# Mutating a nanobody against the chaperone SycN

The surface this nanobody covers is a patch of helices, loops and a short stretch of strand on SycN, a type III secretion chaperone from Hyphomicrobiales. It offers hydrophobic side chains, exposed backbone and charges of both signs.

Target sequence: MAEFAAGAQMVVDAFAASLGLPSKPARDGSYSFAFRQSGVLTLTPGSDGRALISLARKPARPDRTAELKALAAARRDPTTNRFLHAGLATDGSLVFTIGLEAGAFDVPTLDACFHQLVAVHASVA

Starting nanobody: QVQLVESGGALVQPGGSLRLSCAASGFTSSLQTARWYRQAPGKEREWVAGMSVKYDVESYEDSVKGRFTISRDDARNTVYLQMNSLKPEDTAVYYCNVLQGGDYWGQGTQVTVSS

The two are predicted to dock like this:
Amino acid sequence: MAEFAAGAQMVVDAFAASLGLPSKPARDGSYSFAFRQSGVLTLTPGSDGRALISLARKPARPDRTAELKALAAARRDPTTNRFLHAGLATDGSLVFTIGLEAGAFDVPTLDACFHQLVAVHASVA
Amino acid sequence: QVQLVESGGALVQPGGSLRLSCAASGFTSSLQTARWYRQAPGKEREWVAGMSVKYDVESYEDSVKGRFTISRDDARNTVYLQMNSLKPEDTAVYYCNVLQGGDYWGQGTQVTVSS
């Protein structure tokens, strides 16, 4: 079971504070931040200091067009060289995920990733 | 000097409503984040609600979702907590918290929900 190192935990704490939220890890070492409108943002520790940042949104009703657009949206961002992953959860949520290398885990990167994830959700809605 | 002052706490019956205010002074700019915490007797302080202007988000602890609403009045530099459908378990001292150039707390305002 992976967990964030102490330095990365400090980054998570600072990021959570900027969102107006407390920082409390789940049993599996991940952090989840649920918003009234924007969905659920999750930070997941990986092996070797890697991490995932994901944003899940559940539509009010099934939207097949949005689902197809989401699945087609997987691509490499040429400006950051990070891959955007797309998925559909069993509860119908659309999930976008960005993988982060250990050296990239800082507040400015999480901020940029959150904005990117919000933007991609808007583009398929 | 930076100061946060809560007000609006009162004794109300179950099912009632209250609006708490957190007036901020001494900040060099308008509030960008704000959090509400509460502490019931004999319990640890717990997060209730939060907002961020930067990300345009608001979040709530599960037991208050649908009943409580956090909001901001930029002109008054004040954060509010609208509390509806109050229950006895909402009885607590409510604190405003702002992390902006420092970690600031108000003195708290007492909310008591009792028949």

All structures and binding effects here are computed, and only experiments could confirm them. Numbering runs sequentially along each chain, without an antibody scheme. Each step mutates the best design so far and is compared with it. Mutated residues always belong to the binder.

## Step 1: Thr33 to Trp

Is the Thr33 to Trp variant predicted to be the better binder?

Result: No, it is predicted to be far worse. Thr33, in CDR1, rests against target Ser18. With Trp there is no reliable model of the complex, which suggests that the large ring lacks room.

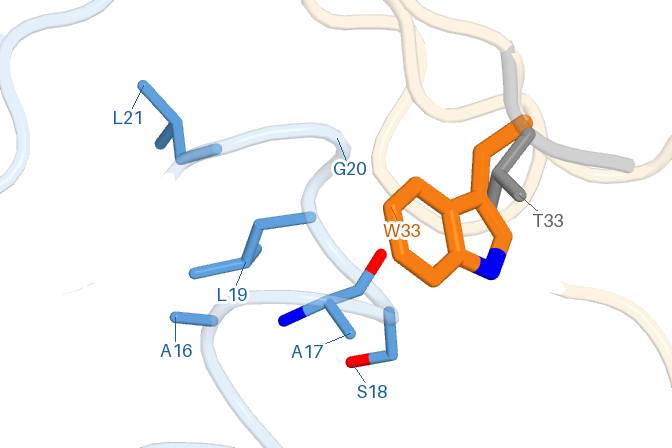
Thr33 to Trp near target Ser18, with the old side chain gray, the new one orange and target residues blue. In every panel, a dashed line is a polar contact in that particular model; only those that persist from model to model count as bonds in the text.

## Step 2: Ser59 to Ile, Leu99 to Asp

Do Ser59 to Ile and Leu99 to Asp weaken predicted binding?

Result: Yes, greatly. Ser59, in CDR2, touches target Leu21 and hydrogen-bonds to the backbone of target Ala34, which an Ile side chain cannot do. Leu99, in CDR3, only grazes target Ala17. The variant's placement is uncertain, and either mutation could be responsible.

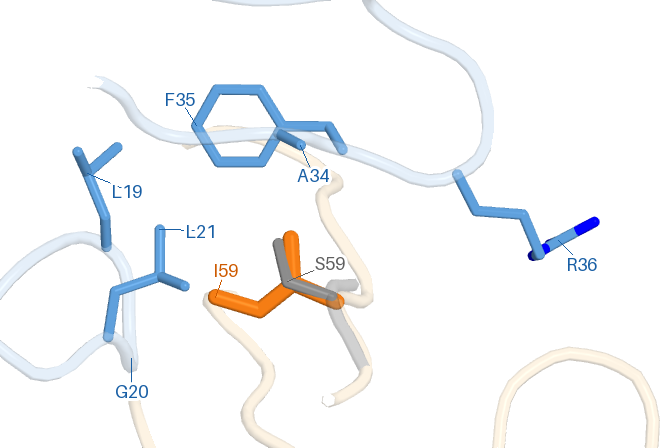
Ser59 to Ile near target Leu21 and Ala34.

## Step 3: Arg35 to Asn

If Arg35 becomes Asn, which way is binding expected to move?

Result: Downward. Arg35, in CDR1, lies against target Gly20 and Leu21 and hydrogen-bonds to the latter's backbone. Asn may be too short to reach this loop, though no dependable structure emerges to show it.

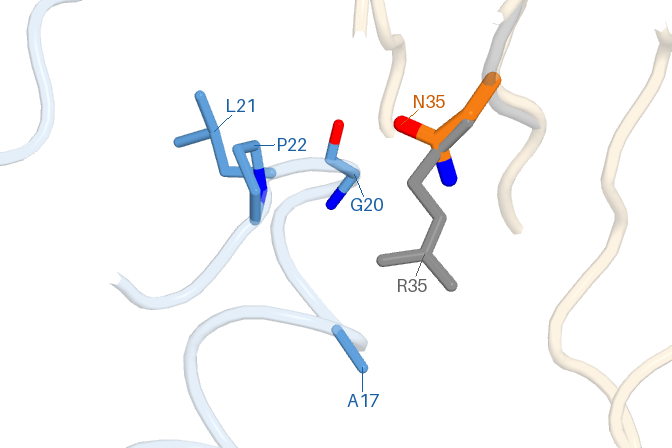
Arg35 to Asn near target Gly20 and Leu21.

## Step 4: Tyr55 to Leu, Ser59 to Leu

Are Tyr55 to Leu and Ser59 to Leu tolerated without loss of predicted affinity?

Result: No, much is lost. Tyr55, in CDR2, contacts target Phe15, Ser18, Leu19, Phe114 and His115 and hydrogen-bonds to target Asp111. Both mutations remove a hydrogen-bonding hydroxyl, but their effects cannot be separated, and the binding mode is unresolved.

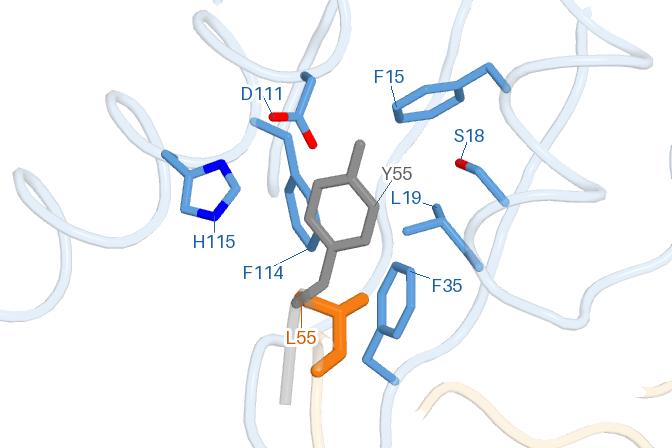
Tyr55 to Leu near target Leu19, Asp111 and Phe114.

## Step 5: Ser30 to Arg, Tyr55 to Gly

Do Ser30 to Arg and Tyr55 to Gly make a better predicted binder?

Result: No, a far worse one, with no clear placement. Ser30, in CDR1, has no lasting target contact, whereas Gly55 gives up a well-packed ring. That loss is the likelier cause, although it is not tested alone.

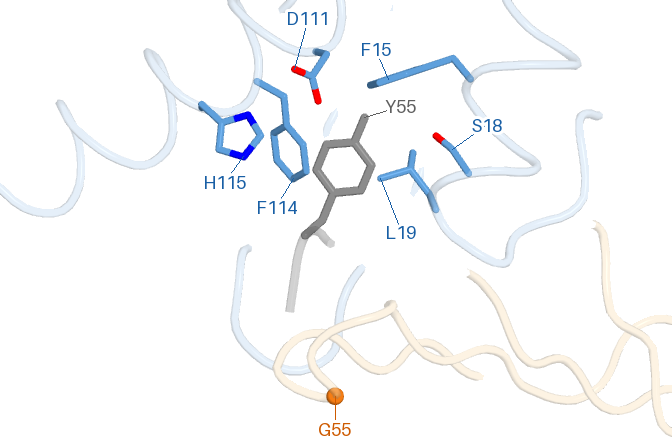
Tyr55 to Gly near target Leu19, Asp111 and Phe114.

## Step 6: Gly50 to Tyr

Is the nanobody expected to bind worse after Gly50 to Tyr?

Result: Yes, far worse. Gly50, in CDR2, just brushes target Gly20. Two glycines let backbones approach closely, so a ring probably crowds the spot. The variant cannot be placed reliably.

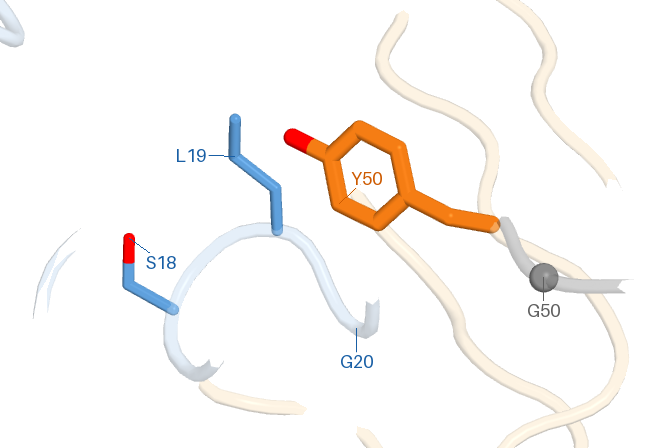
Gly50 to Tyr near target Gly20.

## Step 7: Arg35 to Lys

Where does Arg35 to Lys take predicted binding?

Result: Sharply downward, without a trustworthy structure. Lys keeps the positive charge, so charge alone seems insufficient. Like Asn, it lacks the broad, flat guanidinium group that may suit the target's Gly20 and Leu21.

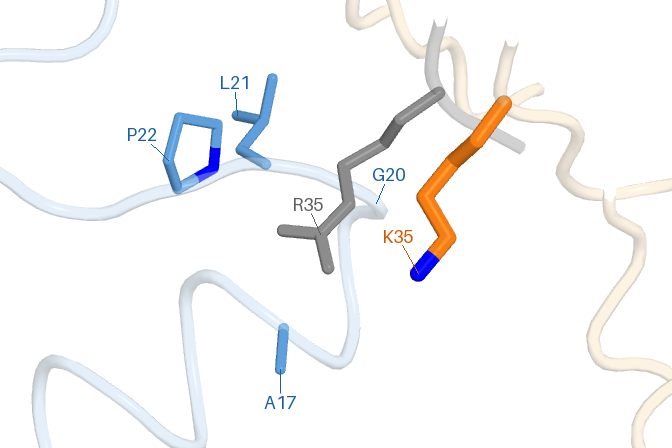
Arg35 to Lys near target Gly20 and Leu21.

## Step 8: Asp56 to His

Is Asp56 to His tolerated without loss of predicted affinity?

Result: Yes, it stays about the same. Neither side chain at this CDR2 position contacts the target consistently, which probably explains the indifference. The starting design remains the best so far.

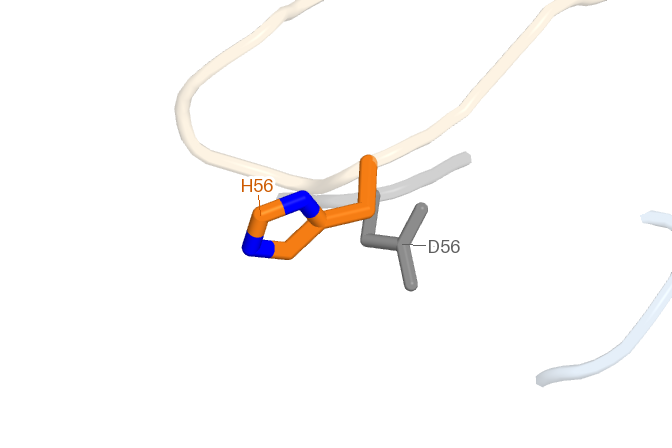
Asp56 to His, with no target residue close enough to draw.

## Step 9: Tyr55 to His

Is the Tyr55 to His variant predicted to be the better binder?

Result: Yes, and it becomes the best design so far. His55 touches fewer residues but keeps target Leu19, Phe114 and the hydrogen bond to Asp111. A smaller polar ring may fit more comfortably here. Meanwhile, binder Thr33 gains a hydrogen bond to the backbone of target Ser18, and binder Arg35 loses its bond to target Leu21.

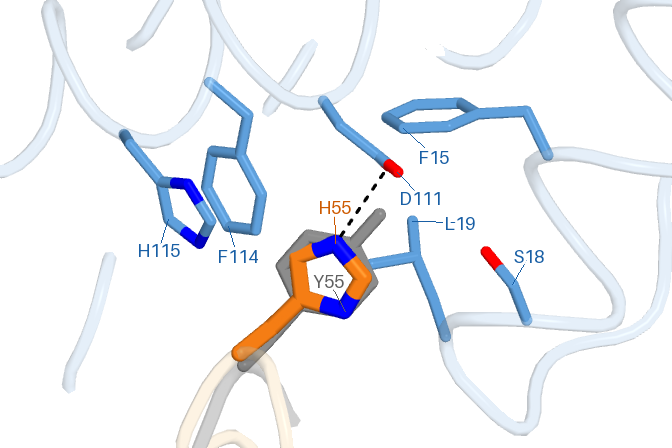
Tyr55 to His near target Leu19, Asp111 and Phe114.

## Step 10: Leu99 to Glu

Does Leu99 to Glu weaken predicted binding?

Result: Yes. Glu still touches target Ala17, but a methyl group offers its charge no partner, which may be the cost. The hydrogen bonds also swap back: binder Arg35 regains target Leu21, while binder Thr33 loses its bond to target Ser18.

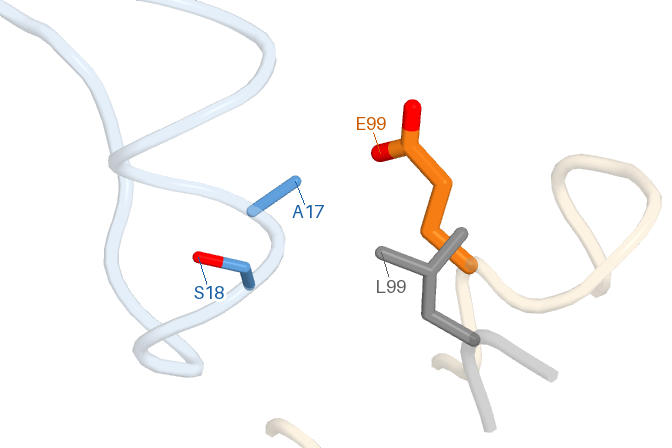
Leu99 to Glu near target Ala17 and Ser18.

## Step 11: Thr33 to Val, Glu58 to Leu

With Thr33 to Val and Glu58 to Leu, which way should modelled binding move?

Result: Far downward, and the complex becomes uncertain. Glu58, in CDR2, holds target Arg36 through a salt bridge and a backbone-to-backbone hydrogen bond. Leu cannot form that salt bridge, and Val lacks Thr33's hydroxyl for bonding to target Ser18. This step cannot apportion the loss.

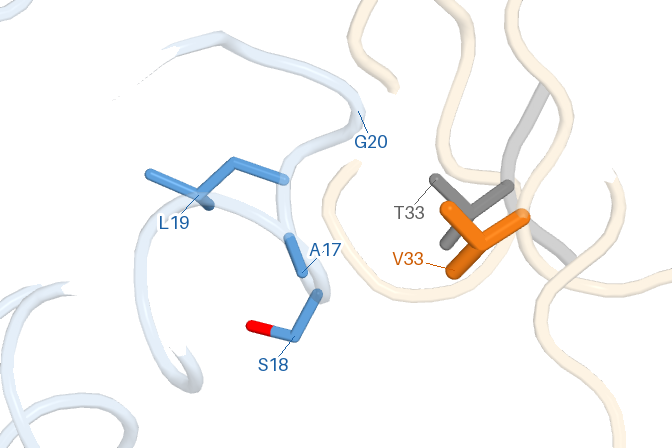
Thr33 to Val near target Ser18.

## Step 12: Ser52 to Ala

Is Ser52 to Ala tolerated without loss of predicted affinity?

Result: Yes, it even improves, and Ala52 is carried forward with His55. This CDR2 position gives up a hydrogen bond to the backbone of target Ser18 but stays against target Leu19, a natural neighbor for a methyl group.

Binder Lys54, already salt-bridged to target Asp111, now packs against it and hydrogen-bonds to target Ser18. This may outweigh the losses, which include binder Thr33's bond to target Ser18 and binder His55's contact with target Leu19.

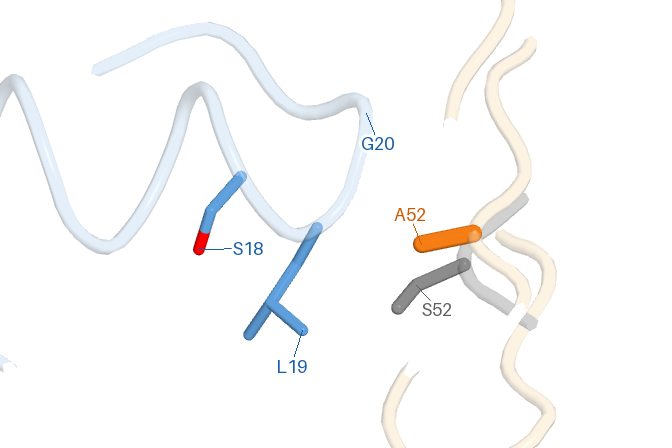
Ser52 to Ala near target Ser18 and Leu19.

## Step 13: His55 to Val

Does His55 to Val give a better predicted binder?

Result: No, a far worse one that cannot be placed with confidence. His55 now lies against target Phe114 and His115 and hydrogen-bonds to target Asp111. Val offers neither a ring nor a polar group, and the site probably rewards that combination.

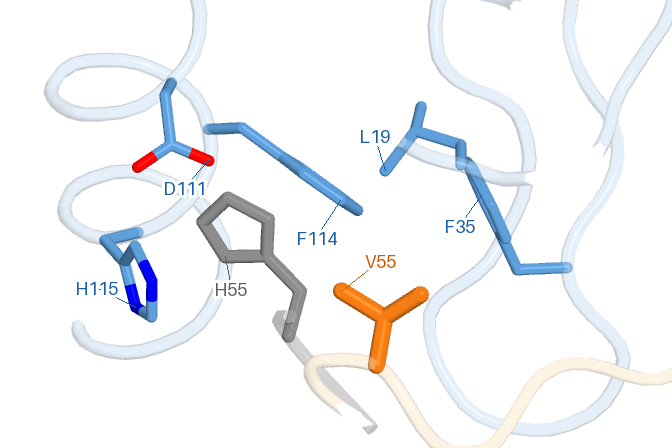
His55 to Val near target Asp111, Phe114 and His115.

## Step 14: His55 to Tyr, Val57 to Ile

Is binding expected to be worse after His55 to Tyr and Val57 to Ile?

Result: Yes, far worse. Tyr55 hydrogen-bonds to target His115 instead of Asp111. In CDR2, Ile57 keeps Val's contacts with target Leu19 and Phe35 but loses Phe114. Binder Lys54 lets go of target Ser18, and binder Glu58 loses its backbone bond to target Arg36. Together, the larger side chains may displace the loop.

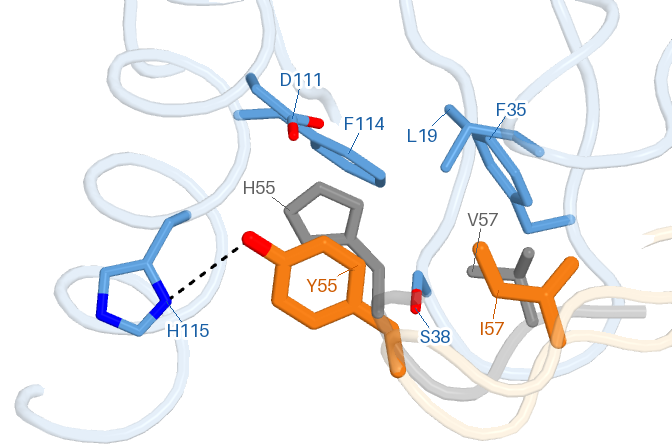
His55 to Tyr and Val57 to Ile near target Phe35, Asp111, Phe114 and His115.

## Step 15: Arg35 to Lys, Lys54 to Leu

Where do Arg35 to Lys and Lys54 to Leu take predicted binding?

Result: Steeply downward, with no reliable complex. Leu54, in CDR2, can neither salt-bridge to target Asp111 nor hydrogen-bond to target Ser18. However, Lys35, facing target Gly20, does badly alone in step 7, so the cost of Leu54 is unknown.

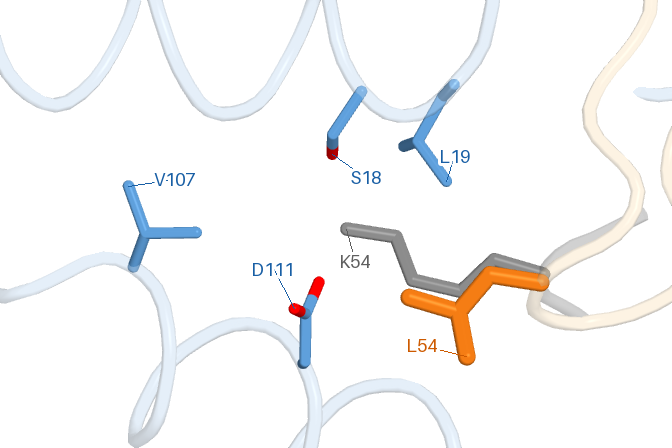
Lys54 to Leu near target Ser18 and Asp111.

## Step 16: Thr33 to Val, Glu58 to Asp

Are Thr33 to Val and Glu58 to Asp tolerated without loss of predicted affinity?

Result: Yes, it improves, and both join the best design so far. Val33 still rests on target Ser18, and Asp58 keeps the salt bridge and backbone bond to target Arg36. These unchanged contacts do not explain the gain, and neither mutation can claim it alone. The contrast with step 11 suggests that position 58 needs its acid, although Ala52 has also arrived since then.

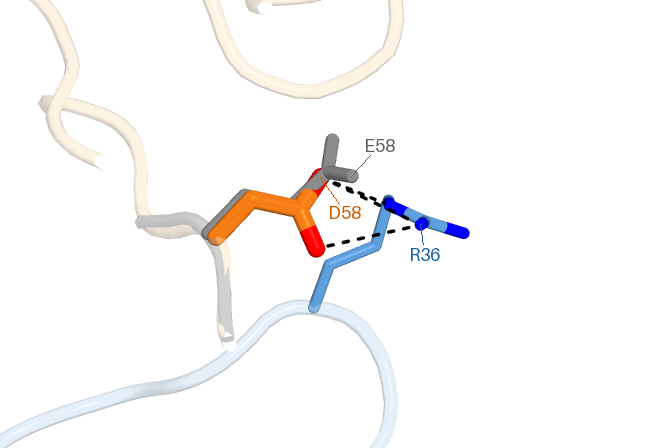
Glu58 to Asp beside target Arg36.

## Step 17: Val33 to Leu

Is the Val33 to Leu variant predicted to be the better binder?

Result: No, it is predicted to be far worse, and its position is uncertain. Leu is hydrophobic like Val but reaches farther, so space beside target Ser18 seems to be the limit.

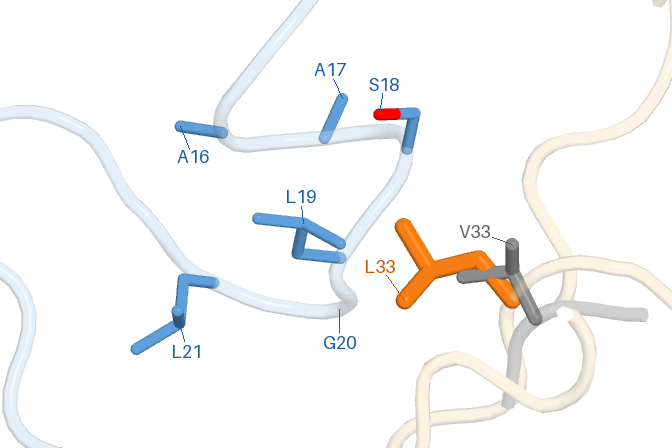
Val33 to Leu near target Ser18.

## Step 18: Ser59 to Tyr

Does Ser59 to Tyr weaken predicted binding?

Result: Yes, greatly, leaving no dependable structure. Tyr has a hydroxyl, but probably holds it too far out to replace Ser's bond to the backbone of target Ala34. Its ring may also crowd target Leu21.

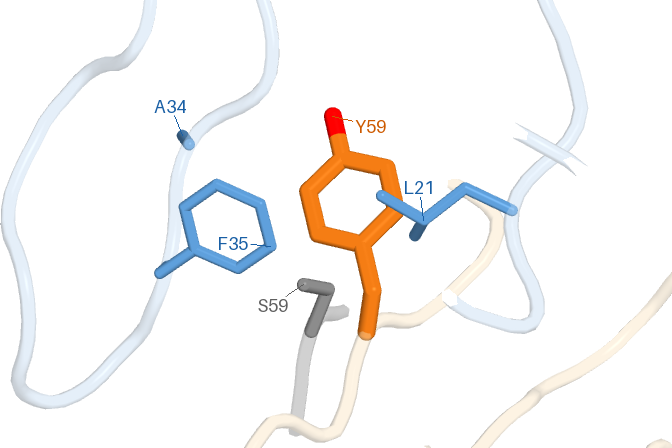
Ser59 to Tyr near target Leu21 and Ala34.

## Step 19: Val33 to Gln

If Val33 becomes Gln, which way is binding expected to move?

Result: Far downward. Gln33 touches target Ala17 as well as Ser18, and binder Arg35 gains contacts with target Ala17 and Leu21. Yet binder Lys54 loses target Ser18, and binder His55 loses its hydrogen bond to target Asp111. The longer side chain apparently shifts the nanobody at CDR2's expense.

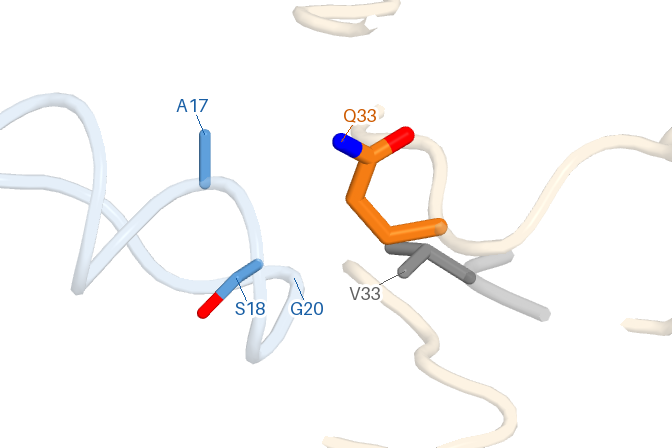
Val33 to Gln near target Ala17 and Ser18.

## The final design

The overall best comes from step 16 and carries Thr33 to Val, Ser52 to Ala, Tyr55 to His and Glu58 to Asp. It is predicted to bind far better than the start, with a confidently modelled interface.

Final nanobody: QVQLVESGGALVQPGGSLRLSCAASGFTSSLQVARWYRQAPGKEREWVAGMAVKHDVDSYEDSVKGRFTISRDDARNTVYLQMNSLKPEDTAVYYCNVLQGGDYWGQGTQVTVSS

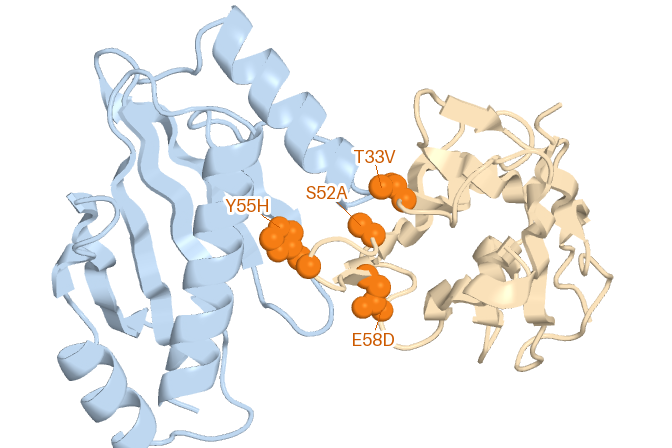
The final complex, with the target pale blue, the binder pale orange and side chains that differ from the start as orange spheres.

## What this target wants from a binder

The predictions favor an interface carried mainly by CDR2. Binder Lys54 and His55 meet target Asp111, with the His ring against Phe114 and His115. Binder Val57 covers target Leu19, Phe35 and Phe114, and an acid at 58 pairs with target Arg36. Framework Trp47 and Tyr60, never mutated here, add contacts with target Gly20 to Pro22 and Arg36, respectively.

Elsewhere, the predictions favor small binder residues: Val or Thr at 33, Gly at 50, Ala at 52, and Ser at 59 for its bond to the target backbone. They also favor keeping Arg35 and Leu99.

They argue against extra bulk at 33, 50 or 59, a side chain without a polar ring at 55, and an acid at 99. On this surface, close fit appears to matter more than additional contacts.